Biochemist: The target is a bacterial methylated-DNA--[protein]-cysteine S-methyltransferase: MKTNFKEKIYSLTKLIPRGKVATYGQLAKLAGHPKAARAVGVFMKNNPHAPLVPCHRVVASDGSLTGYSGRGGIDKKRQMLKDEGVSFNKEKVDLSTTSWKV

The starting antibody Fv, each chain numbered sequentially, is: VH: EVQLVESGGGLVQPGRSLRLSCTTSGFTFRNTFMSWFRQAPGKGLEWVGFINSIKGVITAEYAAFVKGRFTISRDDSRSIAYLQMTSLKPEDTAVYYCSRSDGAGLRPSYWGQGTLVTVSS VL: DILMTQTPLSLSVTPGQPASISCKSSQSLLDSEGKIDLYWYLQKPGQSPQLLIYEASNRFSGVPERFSGSGSGTDFTLKIRRVEAEDVGVYYCMQSIENPHTFGQGTKVEIK

Folding the sequences together gives this model.
Amino acid sequence: MKTNFKEKIYSLTKLIPRGKVATYGQLAKLAGHPKAARAVGVFMKNNPHAPLVPCHRVVASDGSLTGYSGRGGIDKKRQMLKDEGVSFNKEKVDLSTTSWKV
Amino acid sequence: EVQLVESGGGLVQPGRSLRLSCTTSGFTFRNTFMSWFRQAPGKGLEWVGFINSIKGVITAEYAAFVKGRFTISRDDSRSIAYLQMTSLKPEDTAVYYCSRSDGAGLRPSYWGQGTLVTVSS
Amino acid sequence: DILMTQTPLSLSVTPGQPASISCKSSQSLLDSEGKIDLYWYLQKPGQSPQLLIYEASNRFSGVPERFSGSGSGTDFTLKIRRVEAEDVGVYYCMQSIENPHTFGQGTKVEIK
């Protein structure tokens, strides 16, 4: 389950357009496992292919940035999202304008 | 109007194969979960599995009793979901239903009328 | 696997009287975003199942207001305020929070 699930999550993550974000829970649900947002979070933290698998486009359900597996951590993740045109409300991504609509 | 119509059921011998089709219309088929359920005569409902396809990324899961014998697939260009059944057993005798999920999740909202599969010598 | 237990399994109701069906899950049905993946279906005689209630408490389109759902955690209830002849059939609760998706055993509702 987890091996197949992890591959599905990375494949779905690659589909998130530049300038849009998805939540961990959204990806878990799209992959068929609505309870598995924590596992998705672990997959993002352990992503060996950042930014090719664009885990920086995955955020918490409230828009919070919780980490980045690439160099520079959360500060780099925030900058990458800003460079892509993602809107923020203070420290959080504004999900109303930048949420990935599948 | 949302429609789902199952077809392909019938009488088959144990060990044989059968492909069920779920022809859909009246909604956007792309990027939805399509589920199969079954109901043995006089019994309750049982989940068989689901499939979604998002730009080629396939999400499919099956009940344990399937044990690799069934495969769910879909043709998004024709808005059809399939249930390929192999190595059929008498225990697989049931009405088979397809269903689509509403929302971005796994909530089967519209069901077809079902197709009967009878597995008997 | 999440066990879904319905009570009662059979219910005979005088028309116009209320009916209540309980569904208890062996685990929480709350998803990662705070939604409850609990659904109620009615299967009328000779028909396929139809969705009544989604996410524990929301009526599906076209479902009469006499149907209501409630509950959270592991304990859920479907209520019919005043049972009508067309409400006869088998009612099922279902969860889709975890594979395999599972149903309760069904509650047969009949008119007395």

Structural biologist: All structures and outcomes here are computational predictions, presumably sensible estimates but not measured results.

Biochemist: What do heavy-chain K55R and G103V do together with light-chain E98D?

Structural biologist: The modelled interaction is essentially unchanged. R55 lies against target L15 as the lysine does, and V103 only grazes the target. The shorter D98 loses the salt bridge to target K35. The parent sequence stays.

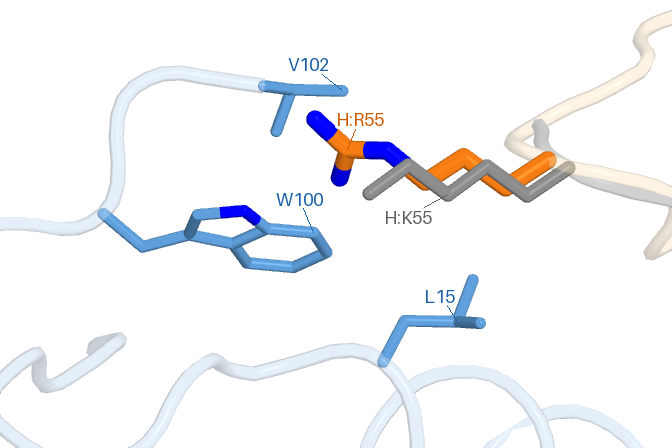
Heavy-chain K55R near target L15, W100 and V102, with the old side chain gray, the new orange and target residues blue. These views use one predicted model apiece and draw its polar contacts as dashes; the text counts only contacts that most of the models share.

Biochemist: And heavy-chain N52I and I54F with light-chain E33D?

Structural biologist: The calculation strongly disfavors them and finds no reliable binding mode. In the parent sequence, I54 in CDR-H2 nestles among target L12, L15, L30 and V102. Phenylalanine may be too bulky there, but the edits cannot be separated.

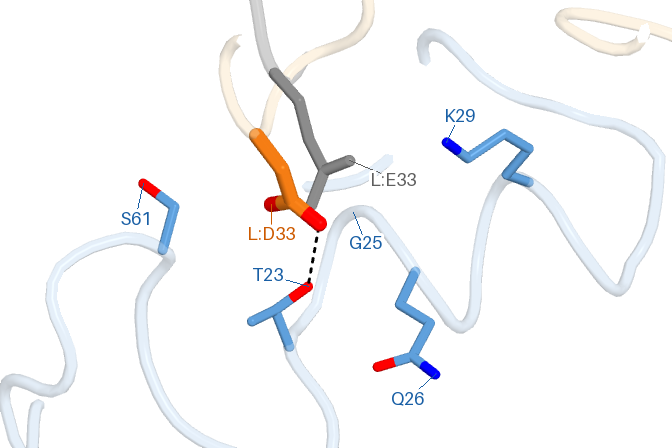
Light-chain E33D near target T23, G25 and K29.

Biochemist: What about heavy-chain F50L alone?

Structural biologist: The modelled interaction gets much weaker, and the placement becomes uncertain. F50 rests on target G32. Glycine leaves its backbone exposed, which a flat ring probably covers better than branched leucine does.

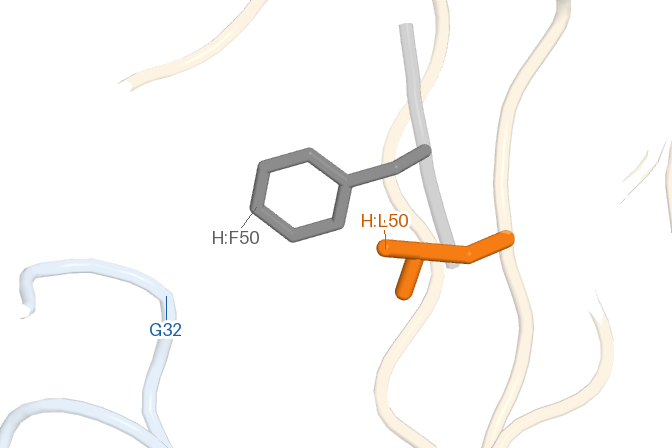
Heavy-chain F50L beside target G32.

Biochemist: Suppose heavy-chain K55R accompanies light-chain D37Y and E98D.

Structural biologist: This step is favored by the calculation and becomes the parent sequence. In CDR-L1, Y37 packs against target P34, which aspartate hardly reaches, and light-chain E33 gains a salt bridge to target K29. R55 keeps its contact, while D98 only brushes target K35. Aromatic rings suit proline, though the tyrosine's contribution isn't isolated.

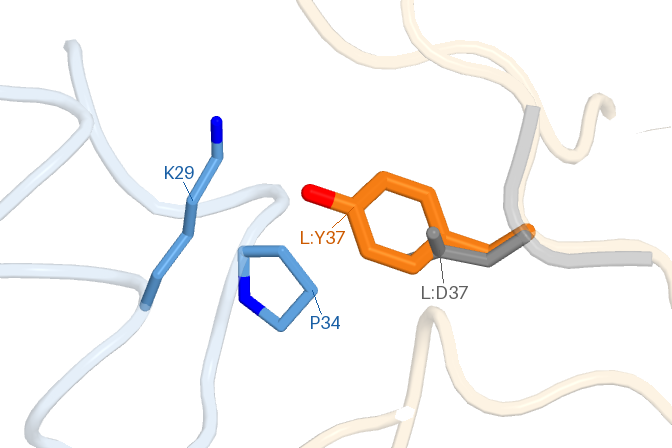
Light-chain D37Y near target K29 and P34.

Biochemist: How does light-chain Y37M compare?

Structural biologist: There is no real change in the modelled interaction, so tyrosine stays. Methionine also covers target P34, suggesting that nonpolar surface matters more here than a ring.

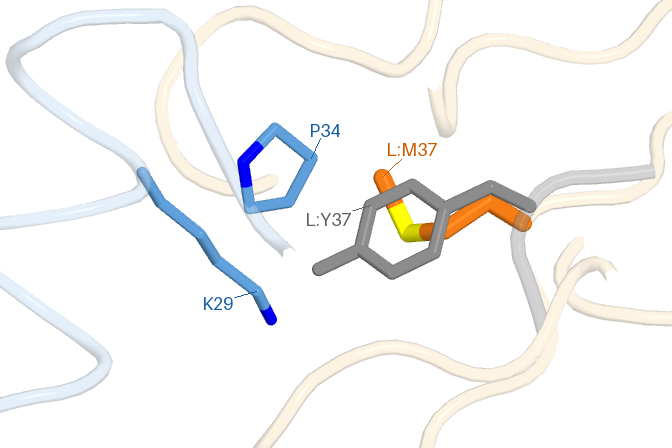
Light-chain Y37M near target K29 and P34.

Biochemist: What follows from heavy-chain F33I and L106V with light-chain S96G?

Structural biologist: A much weaker modelled interaction, with no dependable complex. Heavy-chain F33 normally covers target L30 and G32, while L106 meets target P34. Shrinking all three side chains may leave that stretch poorly supported.

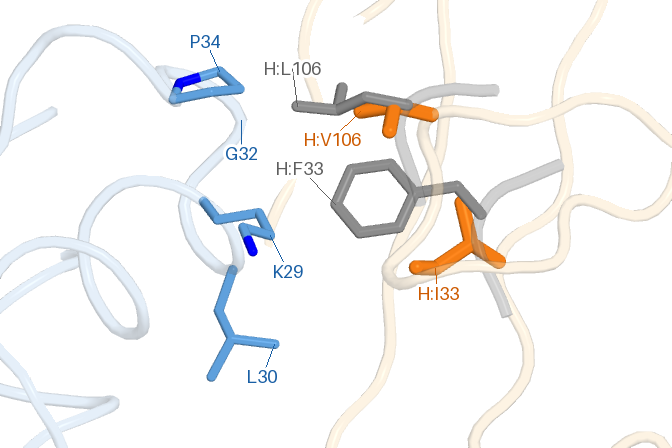
Heavy-chain F33I and L106V near target L30, G32 and P34.

Biochemist: And heavy-chain F50Y, I54L and I58D?

Structural biologist: They are heavily disfavored by the calculation, which cannot place the antibody with confidence. The step alters the ring over target G32, reshapes the side chain among the target leucines and adds a charge. Any of these could be responsible.

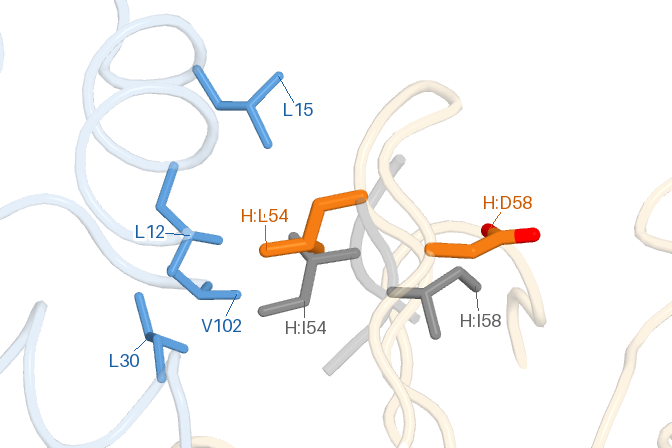
Heavy-chain I54L and I58D, with target L12, L15, L30 and V102.

Biochemist: What does heavy-chain I54V do by itself?

Structural biologist: The modelled interaction holds about level, and isoleucine is kept. Valine still meets target L12 and L15, trading L30 and V102 for W100. A smaller beta-branched side chain apparently fits too.

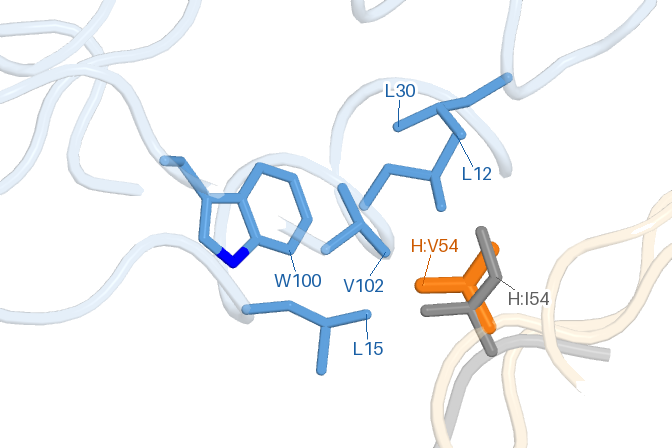
Heavy-chain I54V among target L12, L15, L30, W100 and V102.

Biochemist: Consider heavy-chain R55L with light-chain S32P and E33D.

Structural biologist: The calculation strongly disfavors this set, leaving no trustworthy structure. Proline could distort CDR-L1, where E33 pairs with target K29, but that is conjecture.

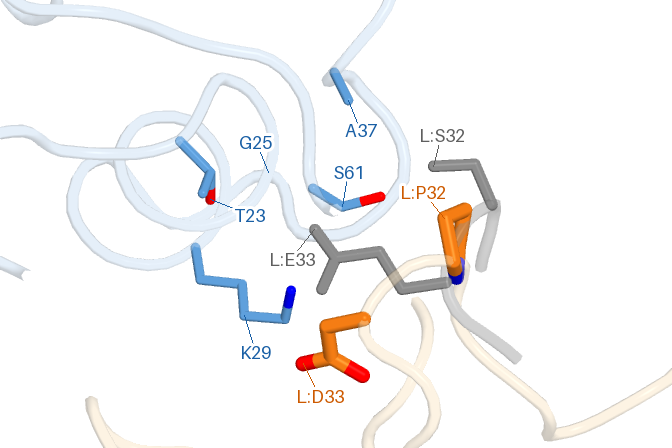
Light-chain E33D and S32P near target K29, A37 and S61.

Biochemist: How about heavy-chain I54Q and V57F with light-chain D98G?

Structural biologist: The modelled interaction weakens sharply, and no convincing arrangement emerges. I54 and V57 share target L12 and L15. A polar amide and a large ring may both suit that greasy helix surface poorly.

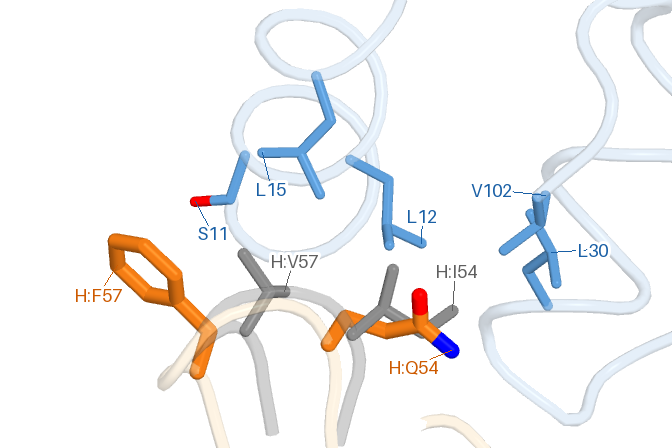
Heavy-chain I54Q and V57F laid onto the parent sequence's pose, near target S11, L12, L15 and L30.

Biochemist: What happens with heavy-chain T32V and R55G plus light-chain E33D?

Structural biologist: The calculation shows no preference, so the parent sequence stands. D33 keeps the salt bridge to target K29, V32 makes no lasting contact, and G55 gives up most of the contact with target L15. The long side chain at heavy-chain 55 looks dispensable, and E33D alone probably doesn't explain the earlier losses.

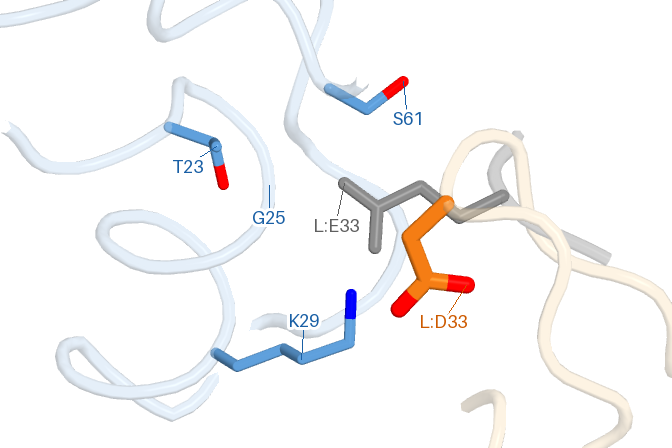
Light-chain E33D near target K29 and S61.

Biochemist: And light-chain D31R, E33L and I97E?

Structural biologist: The modelled interaction is far weaker, without a credible binding mode. D31 and E33 both form salt bridges with target K29, and I97 leans on target K35. Removing both acids and bringing in arginine plausibly turns attraction into repulsion.

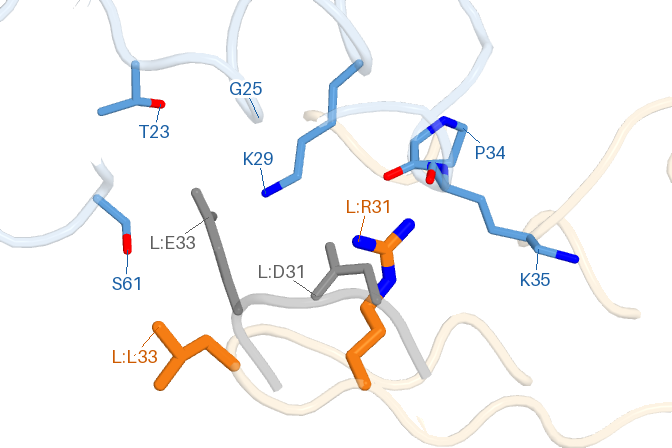
Light-chain E33L and D31R laid onto the parent sequence's pose, near target K29, P34 and K35.

Biochemist: What of heavy-chain T59S and L106I with light-chain D98E?

Structural biologist: They are disfavored by the calculation. S59 loses threonine's hydrogen bond to the target L30 backbone and most of its packing on A31, a possible cause. I106 still reaches target P34 and adds K29, while E98 only skims target K35.

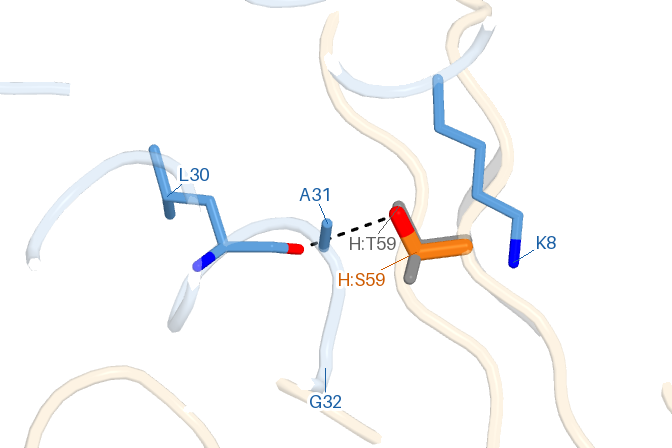
Heavy-chain T59S near target K8, L30 and A31.

Biochemist: How do heavy-chain F33W and S109D fare with light-chain K35E?

Structural biologist: The modelled interaction gets stronger, and all three enter the parent sequence. The broader W33 covers target K29 as well as L30 and G32. Light-chain E35 replaces a like-charge encounter with target K29 by a salt bridge, although light-chain D31 and E33 lose theirs. D109 makes no steady contact. Packing and charge may both contribute.

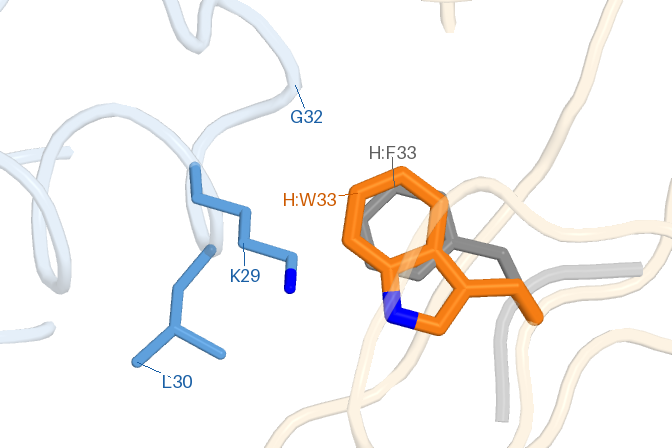
Heavy-chain F33W near target K29, L30 and G32.

Biochemist: What does heavy-chain V57I change?

Structural biologist: Little in the modelled interaction, so valine remains. Isoleucine keeps target S11, L12 and L15 and also reaches K8, but heavy-chain A104 loses its backbone hydrogen bond to target K29.

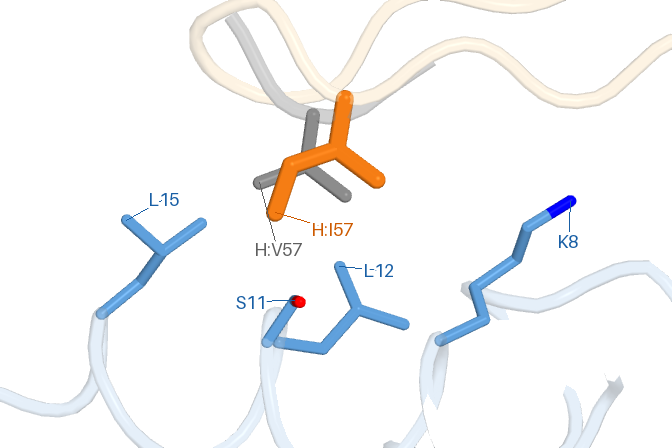
Heavy-chain V57I near target K8, S11, L12 and L15.

Biochemist: And heavy-chain S53N?

Structural biologist: It is strongly favored by the calculation and joins the parent sequence. The contacts don't explain this: neither serine nor asparagine steadily touches the target, and heavy-chain W33 even loses target K29. Asparagine might stabilize the shape of CDR-H2.

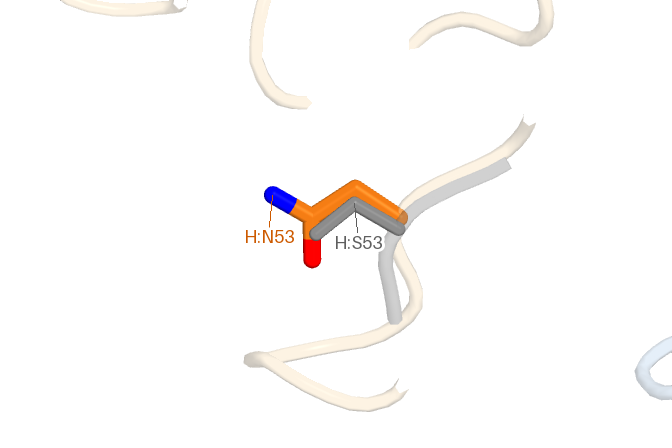
Heavy-chain S53N, with no target residue close enough to draw.

Biochemist: What comes of heavy-chain W33Q, R55V and L106Q?

Structural biologist: The modelled interaction gets much weaker. Q33 no longer holds target L30 and G32, and Q106 keeps target P34 but loses K29. V55 still meets target L15, so lost packing by the two glutamines seems the likelier cause.

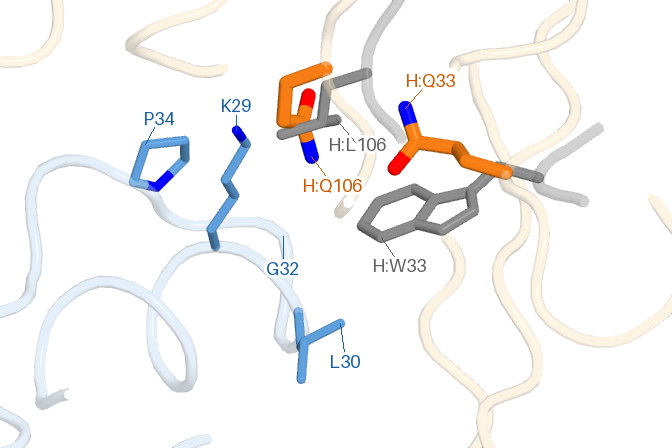
Heavy-chain L106Q and W33Q near target K29, L30, G32 and P34.

Biochemist: And heavy-chain W33Q and L106P with light-chain Y37S?

Structural biologist: The calculation strongly disfavors these too. Q33 and S37 lose steady contact, and P106 merely grazes target K29. New polar contacts from CDR-L1 apparently cannot replace the nonpolar cover from target K29 to P34.

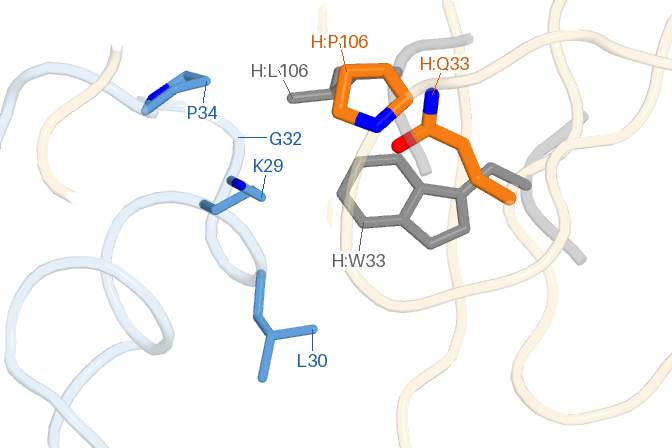
Heavy-chain W33Q and L106P near target K29, L30, G32 and P34.

Biochemist: Which design comes out best overall?

Structural biologist: The one carrying heavy-chain F33W, S53N, K55R and S109D with light-chain K35E, D37Y and E98D. Its modelled interaction is far stronger than the starting design's: VH: EVQLVESGGGLVQPGRSLRLSCTTSGFTFRNTWMSWFRQAPGKGLEWVGFINNIRGVITAEYAAFVKGRFTISRDDSRSIAYLQMTSLKPEDTAVYYCSRSDGAGLRPDYWGQGTLVTVSS VL: DILMTQTPLSLSVTPGQPASISCKSSQSLLDSEGEIYLYWYLQKPGQSPQLLIYEASNRFSGVPERFSGSGSGTDFTLKIRRVEAEDVGVYYCMQSIDNPHTFGQGTKVEIK

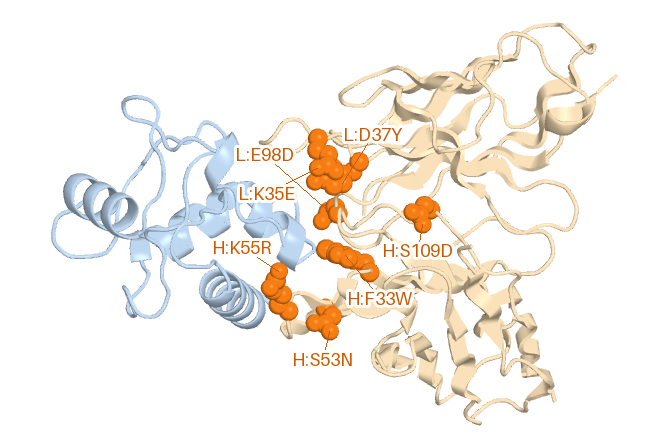
The final complex, with the target pale blue, the binder pale orange and side chains differing from the start as orange spheres.

Biochemist: So what does this target want from a binder?

Structural biologist: The predictions favor nonpolar cover over two neighboring patches. Target L12, L15, L30 and V102 suit compact beta-branched residues, isoleucine or valine, at heavy-chain 54 and 57. The stretch from target L30 to P34 suits aromatics at heavy-chain 33 and 50, leucine at heavy-chain 106, and tyrosine or methionine at light-chain 37. The predictions also favor acidic CDR-L1 residues near target K29, especially at light-chain 35, and asparagine at heavy-chain 53, while heavy-chain 55 is more forgiving.

Leucine at heavy-chain 50 is disfavored on its own. On evidence from combined edits, the predictions also argue against positive charge near target K29, polar or bulky residues against the target leucines, serine in place of heavy-chain T59, and smaller or polar replacements for the side chains covering target L30 to P34.